# Editing a minibinder against ATP synthase subunit delta

Target, ATP synthase subunit delta from Crocinitomicaceae (possibly one domain of it): MKGTLVASRYATSLLELALENNLLDKVNEDMVELSAVCAESKDFADLLSNPIVHESKKIDIFKALFSDNMQTLSISFLELITKHSREGILPAIAASYTELYKKHNNIVDVVLTSAIELDAATKEKIISKIKTITTGKIELVEKIDPSIIGGFIINIEDKQIDSSVASKFSNLKNILLN

Starting binder, 63 residues: QASSSRKSIREKVREFFKLLREALRESGADSSEALEELLDLLVRAKSFEDFKELVKEYLRENQ

The two are predicted to dock like this:
């Protein structure tokens, strides 16, 4: 499954170090970029999991590729997890850090998926209702997905509201008002 | 995001593995030996741009 206990422990330690050094935001940028690299590059992901490549060489590669772009703390963290043979779960660690970072900064992710672009008045109504059930800064990402045919899907953190045209307003009303 | 003055890590990773594959293809040699050579060049390089120049020289010497 996702978010192993080990990944969470490393992410918590990194968050604590980033807090102490006033680097929360910059380390989050680094973790987002590392996660993107692992998702985009099979070769890089394979390198992380390759037991034939010695840990010292993996560390050399991290420093050579990333030192100009990342905080020294983030590079030292990559060294640490590699010395502990945990570089293979780097994507899980990075995801866990970003989740902790958003909770620390009281950031709530909302993804709004619709078949066609919604007008501003409709979006404002949806955002206003979301604010009645959650606190914090809402980060809205809008997606257009014609394959849902009609209606919209709202993802709030780890929850989903899926609505059809007629019955979906009833379901959304019940969730937002309760 | 880097659009003008600094390459993103995603761009650096893409170019590193592109150059690695090219070097392995052209050398026809043991892939483990060519990998070690390119990793050594990467470690010695002063910047990513310097790394790309070192790889070009490596490829010329092994043609």
């Amino acid at each position: 499954m996702k978010g192993t206990l080990v990944a969470s422990r490393y992410a918590t330690s990194l968050l604590e170090l980033a807090l102490e050094n006033n680097l929360l935001d910059k380390v989050n940028e680094d973790m987002v970029e590392l996660s993107a690299v692992c998702a985009e590059s099979k070769d890089f992901a394979d390198l992380l999991s390759n037991p034939i490549v010695h840990e010292s060489k993996k560390i050399d590669i991290f420093k050579a590729l990333f030192s100009d772009n990342m905080q020294t703390l983030s590079i030292s963290f990559l060294e640490l997890i590699t010395k502990h043979s945990r570089e293979g779960i780097l994507p899980a660690i990075a995801a866990s850090y970003t989740e902790l970072y958003k909770k620390h900064n009281n950031i709530v992710d909302v993804v709004l998926t619709s078949a066609i672009e919604l007008d501003a008045a409709t979006k404002e109504k949806i955002i206003s209702k979301i604010k009645t059930i959650t606190t914090g800064k809402i980060e809205l990402v809008e997606k257009i997905d014609p394959s849902i045919i009609g209606g919209f899907i709202i993802n709030i953190e780890d929850k989903q509201i899926d609505s059809s045209v007629a019955s979906k307003f009833s379901n959304l009303k019940n969730i937002l008002l309760n | 995001q880097a659009s003008s003055s600094r390459k993103s890590i995603r761009e650096k990773v893409r170019e590193f593995f592109k150059l690695l594959r090219e070097a392995l293809r052209e050398s026809g040699a043991d892939s483990s030996e060519a990998l070690e050579e390119l990793l050594d060049l990467l470690v010695r390089a002063k910047s990513f741009e310097d790394f790309k120049e070192l790889v070009k020289e490596y490829l010329r010497e092994n043609q």

The site was mostly helical, with hydrophobic target residues such as Val37, Phe44, Leu47, Ile61 and Phe66 among charged ones such as Glu40, Asp43 and Lys57. The binder met it with two helices and an N-terminal loop. All structures and outcomes here came from computation, not experiment. Every edit was in the binder, and each candidate was built on, and compared with, the best design so far.

## The N-terminal loop and first helix

Candidate 1 changed lysine 7 to methionine and lysine 18 to arginine. Lys7's backbone had hydrogen-bonded to target Asn69, while Lys18 had no stable contact. For this binder, the pair was predicted to help binding, and both were kept. Met7 only grazed Asn69 and Arg18 stayed off the target, so the contacts did not explain the gain.

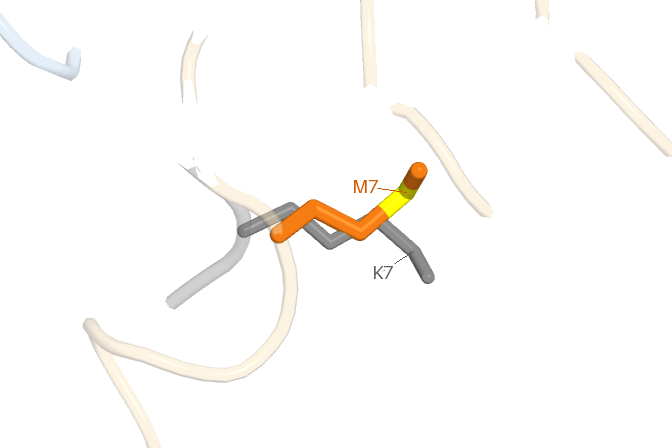
Lysine 7 to methionine, with the old side chain gray, the new one orange, and no target residue (blue in other close-ups) near enough to draw. Each close-up shows one of several predicted models, with close polar atoms joined by dashes; the text follows the consensus of the predictions, so the two can differ.

Candidate 2 changed isoleucine 9 to leucine and phenylalanine 17 to methionine. Ile9 had rested on target Glu33, Val37, Phe66 and Asn69, and Phe17 on Asp43, Phe44 and Leu47. The computed verdict was neutral, so neither was kept. Leu9 held the same partners, while Met17 lost Leu47. Both edits preserved hydrophobic character, which probably sufficed.

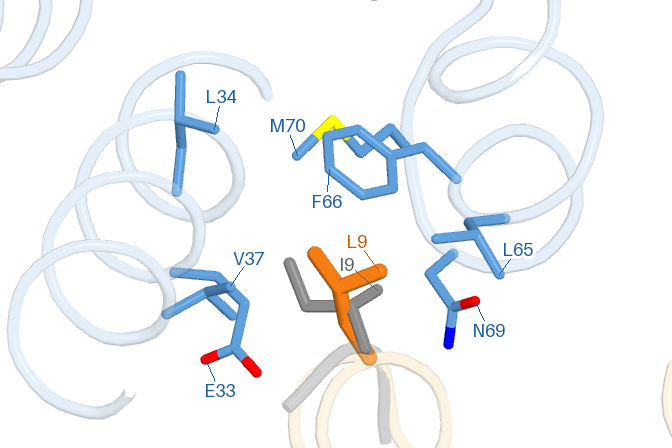
Isoleucine 9 to leucine, near target Glu33, Val37, Phe66 and Asn69.

## The second helix and target Lys57

Candidate 3 changed glutamate 36 to tryptophan and leucine 39 to phenylalanine. Glu36 had formed a salt bridge with target Lys57, and Leu39 had lain against Lys57 and Ile61. The prediction was a probably neutral change, and it was set aside. Trp36 leaned on Lys57, Phe39 added target Leu47, and binder Asp40 now bridged to Lys57, perhaps offsetting the lost charge pair.

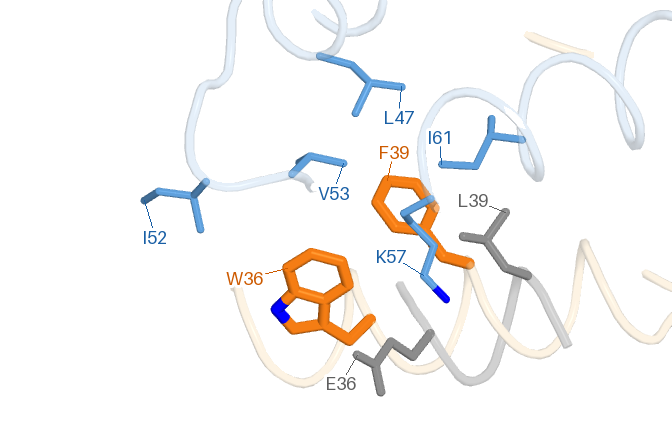
Leucine 39 to phenylalanine and glutamate 36 to tryptophan, near target Leu47, Ile52, Val53, Lys57 and Ile61.

Candidate 4 changed leucine 35 to tyrosine, where the leucine had just brushed target Ile61. This edit was expected to raise affinity and was carried forward. Tyr35 only lightly touched target Leu47, Asn50 and Val53, but binder Leu39 gained Val53 and Asp40 bridged to Lys57. The larger ring may have helped indirectly, by seating the helix better.

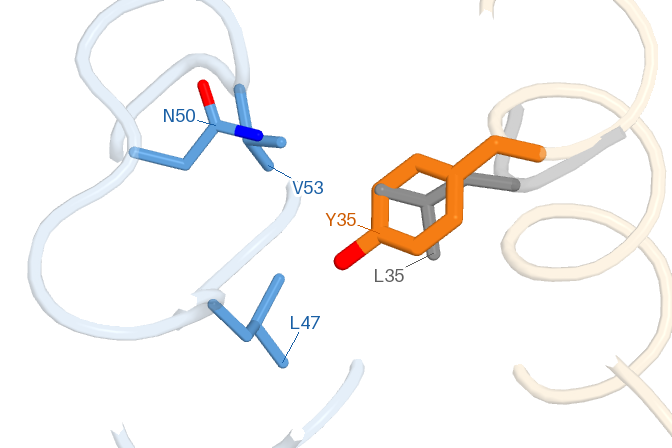
Leucine 35 to tyrosine, with the old binder overlaid on the new pose, near target Leu47, Asn50 and Val53.

Candidate 5 changed glutamate 36 to glutamine and leucine 39 to asparagine. Glu36 had paired with target Lys57, and Leu39 had covered Val53, Lys57 and Ile61. Basically, this pushed predicted binding sharply downward, and it was dropped. Gln36 hardly reached Lys57, and binder Asp40 lost its bridge too. Asn39 hydrogen-bonded to target Asp60 but left Val53 and Ile61, likely a poor trade for hydrophobic packing.

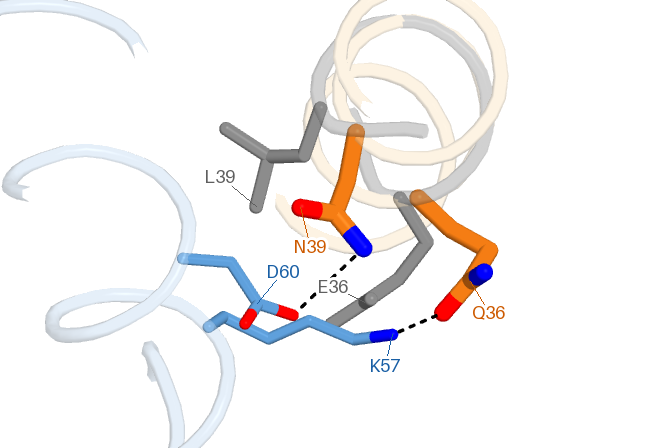
Leucine 39 to asparagine and glutamate 36 to glutamine, with the old binder overlaid on the new pose, near target Lys57 and Asp60.

Candidate 6 changed tyrosine 35 to leucine and leucine 39 to glutamate, the residues that grazed target Leu47, Asn50 and Val53 and covered Val53, Lys57 and Ile61, respectively. The binder likely ranked below the best design so far, and both were discarded. Leu35 found no lasting partner, Glu39 lost Val53, and binder Asp40 again lost its bridge. Undoing the tyrosine and putting a charge against target Ile61 could both have contributed.

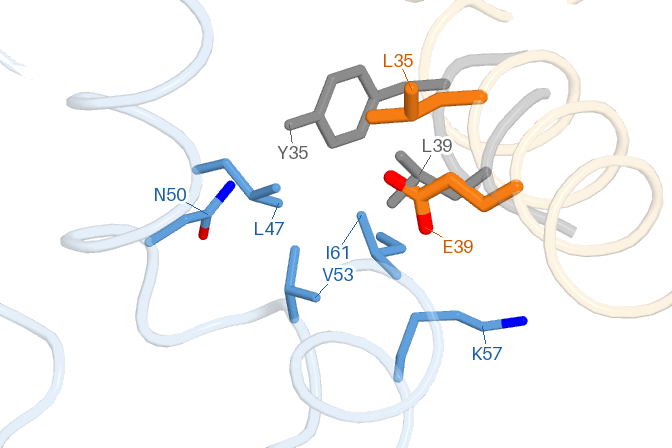
Leucine 39 to glutamate and tyrosine 35 to leucine, near target Leu47, Asn50, Val53, Lys57 and Ile61.

Candidate 7 changed tyrosine 35 to glycine, glutamate 36 to aspartate and leucine 42 to alanine. Tyr35 had skimmed target Leu47, Asn50 and Val53, Glu36 had bridged to Lys57, and Leu42 had sat on Ala64 and Leu65. The trio was predicted to hinder binding severely and was rejected. No reliable pose emerged, so no new contacts could be read. Smaller side chains plausibly removed packing, and glycine and aspartate also tend to weaken helices.

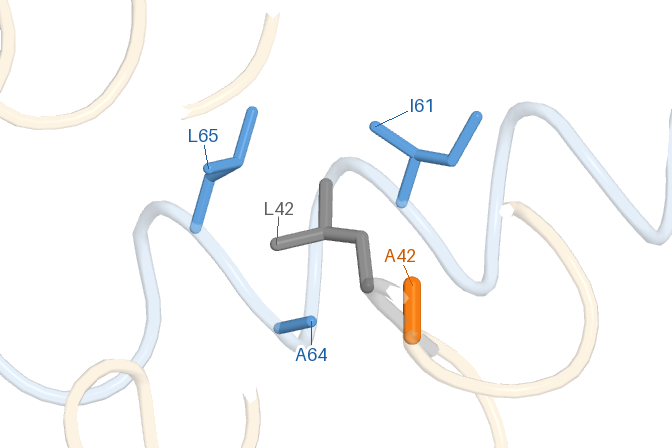
Leucine 42 to alanine, near target Ile61, Ala64 and Leu65.

## The loops and edges of the interface

Candidate 8 changed arginine 10 to glutamate. Arg10 had touched target Val37 and formed a salt bridge with Glu40. The computed verdict was neutral, and arginine stayed. Glu10 kept Val37 but put a like charge beside Glu40. Tolerance of that reversal suggested the bridge contributed little.

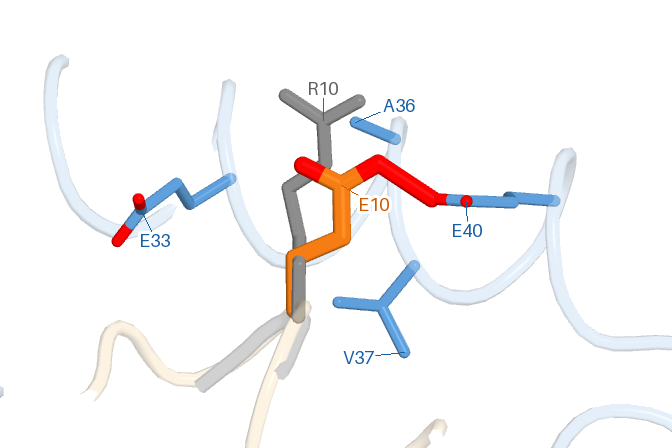
Arginine 10 to glutamate, near target Glu33, Ala36, Val37 and Glu40.

Candidate 9 changed glycine 28 to serine, in a binder loop with no persistent target contact. It was modelled as a probably neutral change and was not adopted. Ser28 made no lasting contact either, presumably leaving the interface undisturbed.

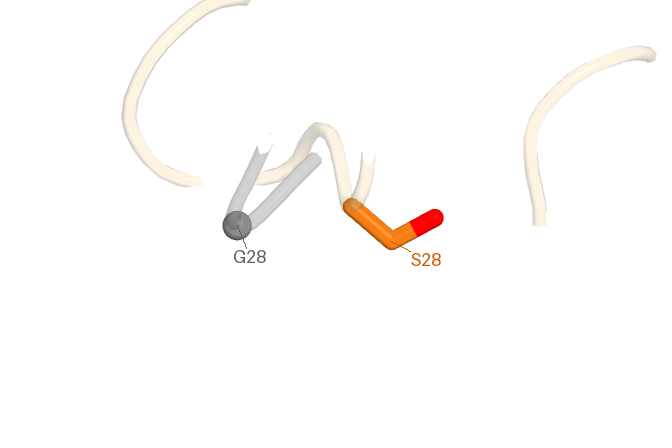
Glycine 28 to serine, with the old binder overlaid on the new pose and no target residue near enough to draw.

Candidate 10 changed arginine 6 to tryptophan, serine 8 to asparagine and tyrosine 35 to methionine. All three had touched the target lightly: Arg6 at Asp68 and Asn69, Ser8 at Asn69, and Tyr35 at Leu47, Asn50 and Val53. The edits were expected to lower affinity and were dropped. None of the replacements held a contact. Binder Leu39 lost Val53, and Met7 lost a backbone hydrogen bond to Asn69 present in the parent model, so either region might have been responsible.

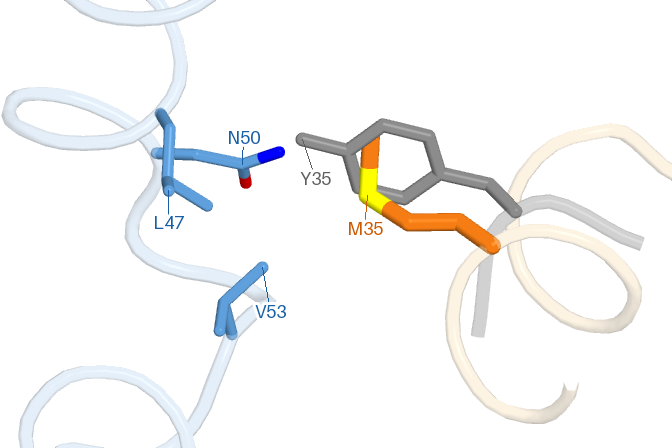
Tyrosine 35 to methionine, near target Leu47, Asn50 and Val53.

## Around target Ile52

Candidate 11 changed glutamine 1 to asparagine and glutamate 36 to leucine. Gln1 had no regular partner, while Glu36 had bridged to target Lys57. Basically, the pair pushed predicted binding upward, and both were kept. Asn1 stayed off the target, while Leu36 settled against target Ile52. That hydrophobic contact plausibly outweighed losing both this bridge and binder Arg14's bridge to target Glu40, though the leucine was never tested alone.

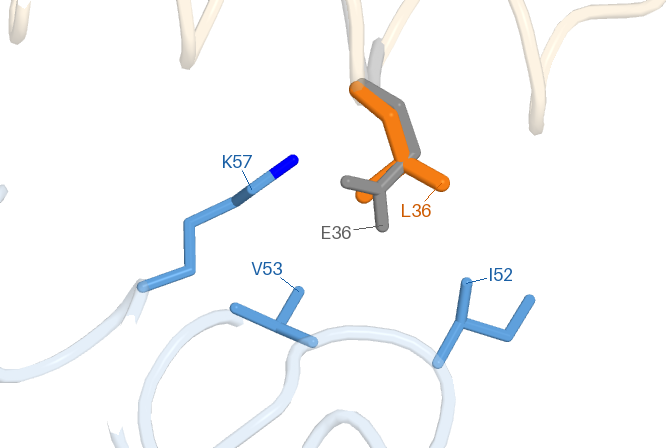
Glutamate 36 to leucine, near target Ile52, Val53 and Lys57.

Candidate 12 changed serine 32 to aspartate, where the serine had scarcely reached target Ile52. The binder likely ranked alongside the best design so far, which stayed in place. Asp32 made fuller contact with Ile52, but a carboxylate probably gained little from a hydrocarbon neighbor.

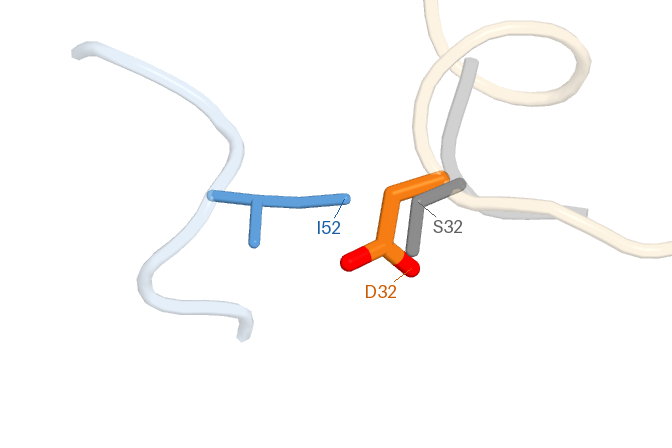
Serine 32 to aspartate, beside target Ile52.

Candidate 13 changed isoleucine 9 to asparagine and serine 32 to valine. Ile9 had rested on target Glu33, Val37, Phe66 and Asn69, and Ser32 had grazed Ile52. The pair was predicted to hinder binding and was discarded. Val32 met Ile52, Asn9 traded Val37 for Met70, and binder Lys12 lost its hydrogen bond to Asn69. A polar amide in a largely hydrophobic spot seemed the likelier cause, although valine's part was not isolated.

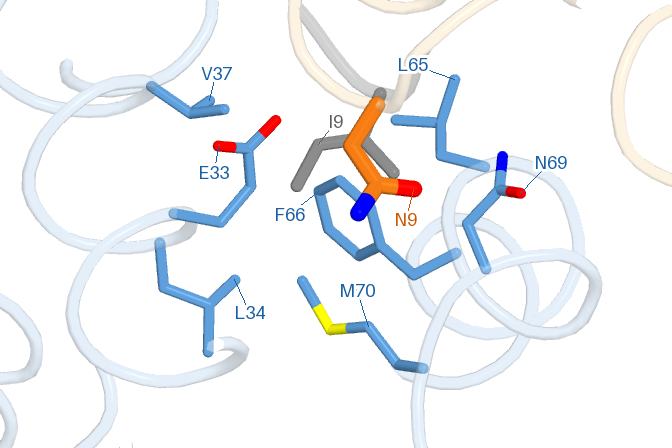
Isoleucine 9 to asparagine, near target Glu33, Val37, Phe66, Asn69 and Met70.

## Across both helices

Candidate 14 changed phenylalanine 16 to asparagine, serine 32 to aspartate and valine 43 to isoleucine. Phe16 had no stable contact in the parent model, Ser32 had grazed target Ile52, and Val43 had touched Asp60. The computed verdict was a gain, and all three were carried forward. Asn16 met target Leu65, Asp32 met Ile52, Ile43 added Ile61, and binder Leu36 gained Lys57. Since Asp32 alone had been neutral, the packing at 16 or 43 was the likelier source.

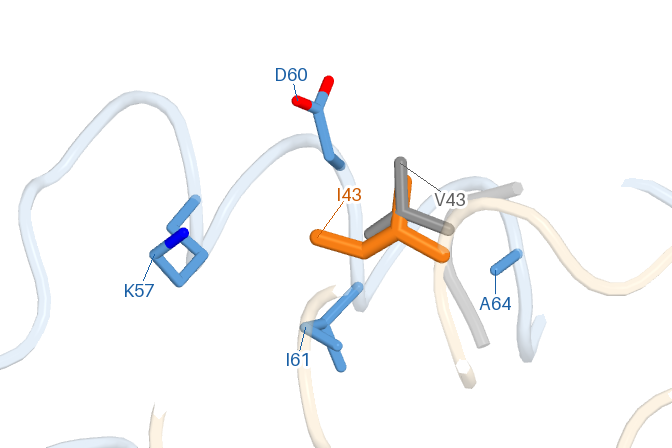
Valine 43 to isoleucine, near target Lys57, Asp60, Ile61 and Ala64.

Candidate 15 changed arginine 6 to histidine and arginine 21 to lysine. Arg6 had hydrogen-bonded to the backbone of target Asp68, and Arg21 had bridged to Asp43. The prediction was a probably neutral change, so both arginines stayed. His6 lost contact, while Lys21 kept the bridge. Apparently either positive side chain served at 21, and the loop's hydrogen bond was dispensable.

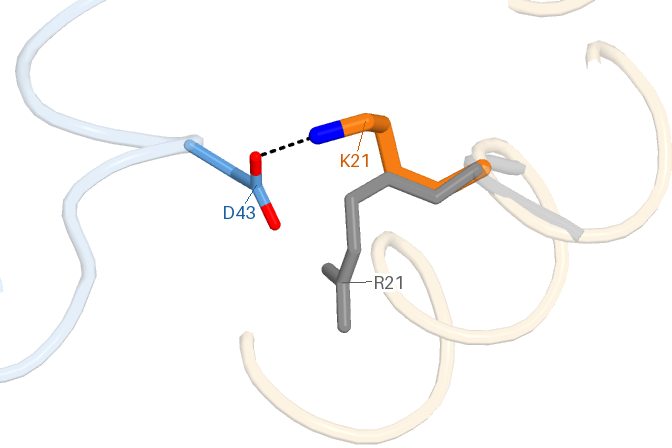
Arginine 21 to lysine, beside target Asp43.

Candidate 16 changed aspartate 40 to asparagine, where the aspartate had bridged to target Lys57. This was expected to leave affinity intact and was not adopted. Asn40 hydrogen-bonded to Lys57 instead, suggesting that an uncharged polar partner was enough.

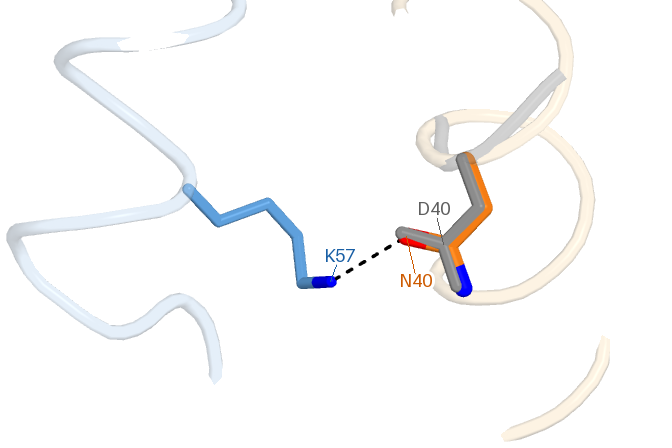
Aspartate 40 to asparagine, beside target Lys57.

Candidate 17 changed isoleucine 9 to proline and aspartate 32 to glutamate. Ile9 had contacted target Glu33, Phe66, Asn69 and Met70, and Asp32 had contacted Ile52. Basically, predicted binding went nowhere, and neither was kept. Both replacements retained those partners. Proline is nonpolar and often tolerated at the start of a helix, which may be why it fitted here.

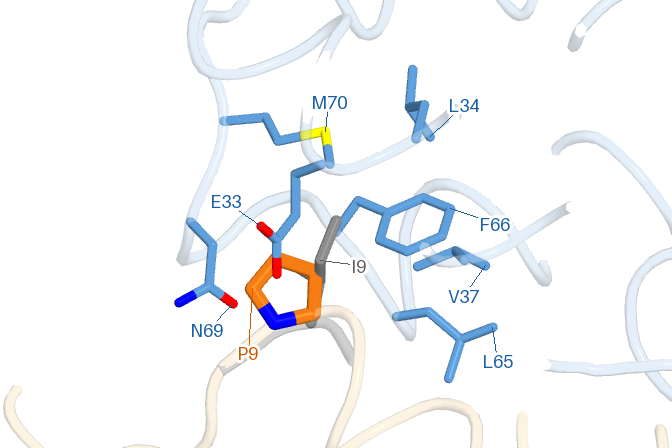
Isoleucine 9 to proline, near target Glu33, Phe66, Asn69 and Met70.

## The whole interface

Candidate 14 was the overall best, with a confidently modelled interface and predicted binding far better than the start's. It carried Asn1, Met7, Asn16, Arg18, Asp32, Tyr35, Leu36 and Ile43.

Final binder: NASSSRMSIREKVRENFRLLREALRESGADSDEAYLELLDLLIRAKSFEDFKELVKEYLRENQ

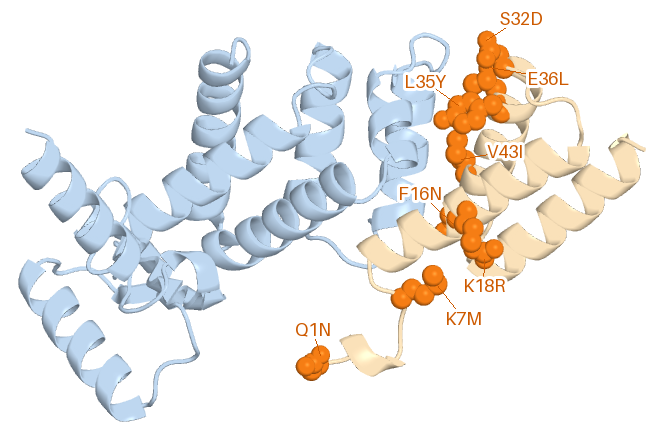
The final complex, with the target pale blue, the binder pale orange, and side chains that differ from the start as orange spheres.

The predictions favored a hydrophobic face on the binder's second helix: Leu39 against target Leu47, Val53, Lys57 and Ile61, Leu36 toward Ile52, and Leu42 and Ile43 around Ile61. Tyrosine at 35 was the only edit shown to improve predicted binding by itself. On the first helix, they favored a nonpolar residue at 9 beside target Phe66 and Met70, next to the unedited Val13 on target Val37, Phe44 and Phe66.

Charge pairs appeared more flexible. Binder position 21 took arginine or lysine opposite target Asp43, position 40 took aspartate or asparagine opposite Lys57, and position 10 tolerated a charge reversal. The predictions argued against polar or charged residues at 39, asparagine at 9, giving up Tyr35, and shrinking several second-helix side chains at once, though each of those warnings came from combined edits.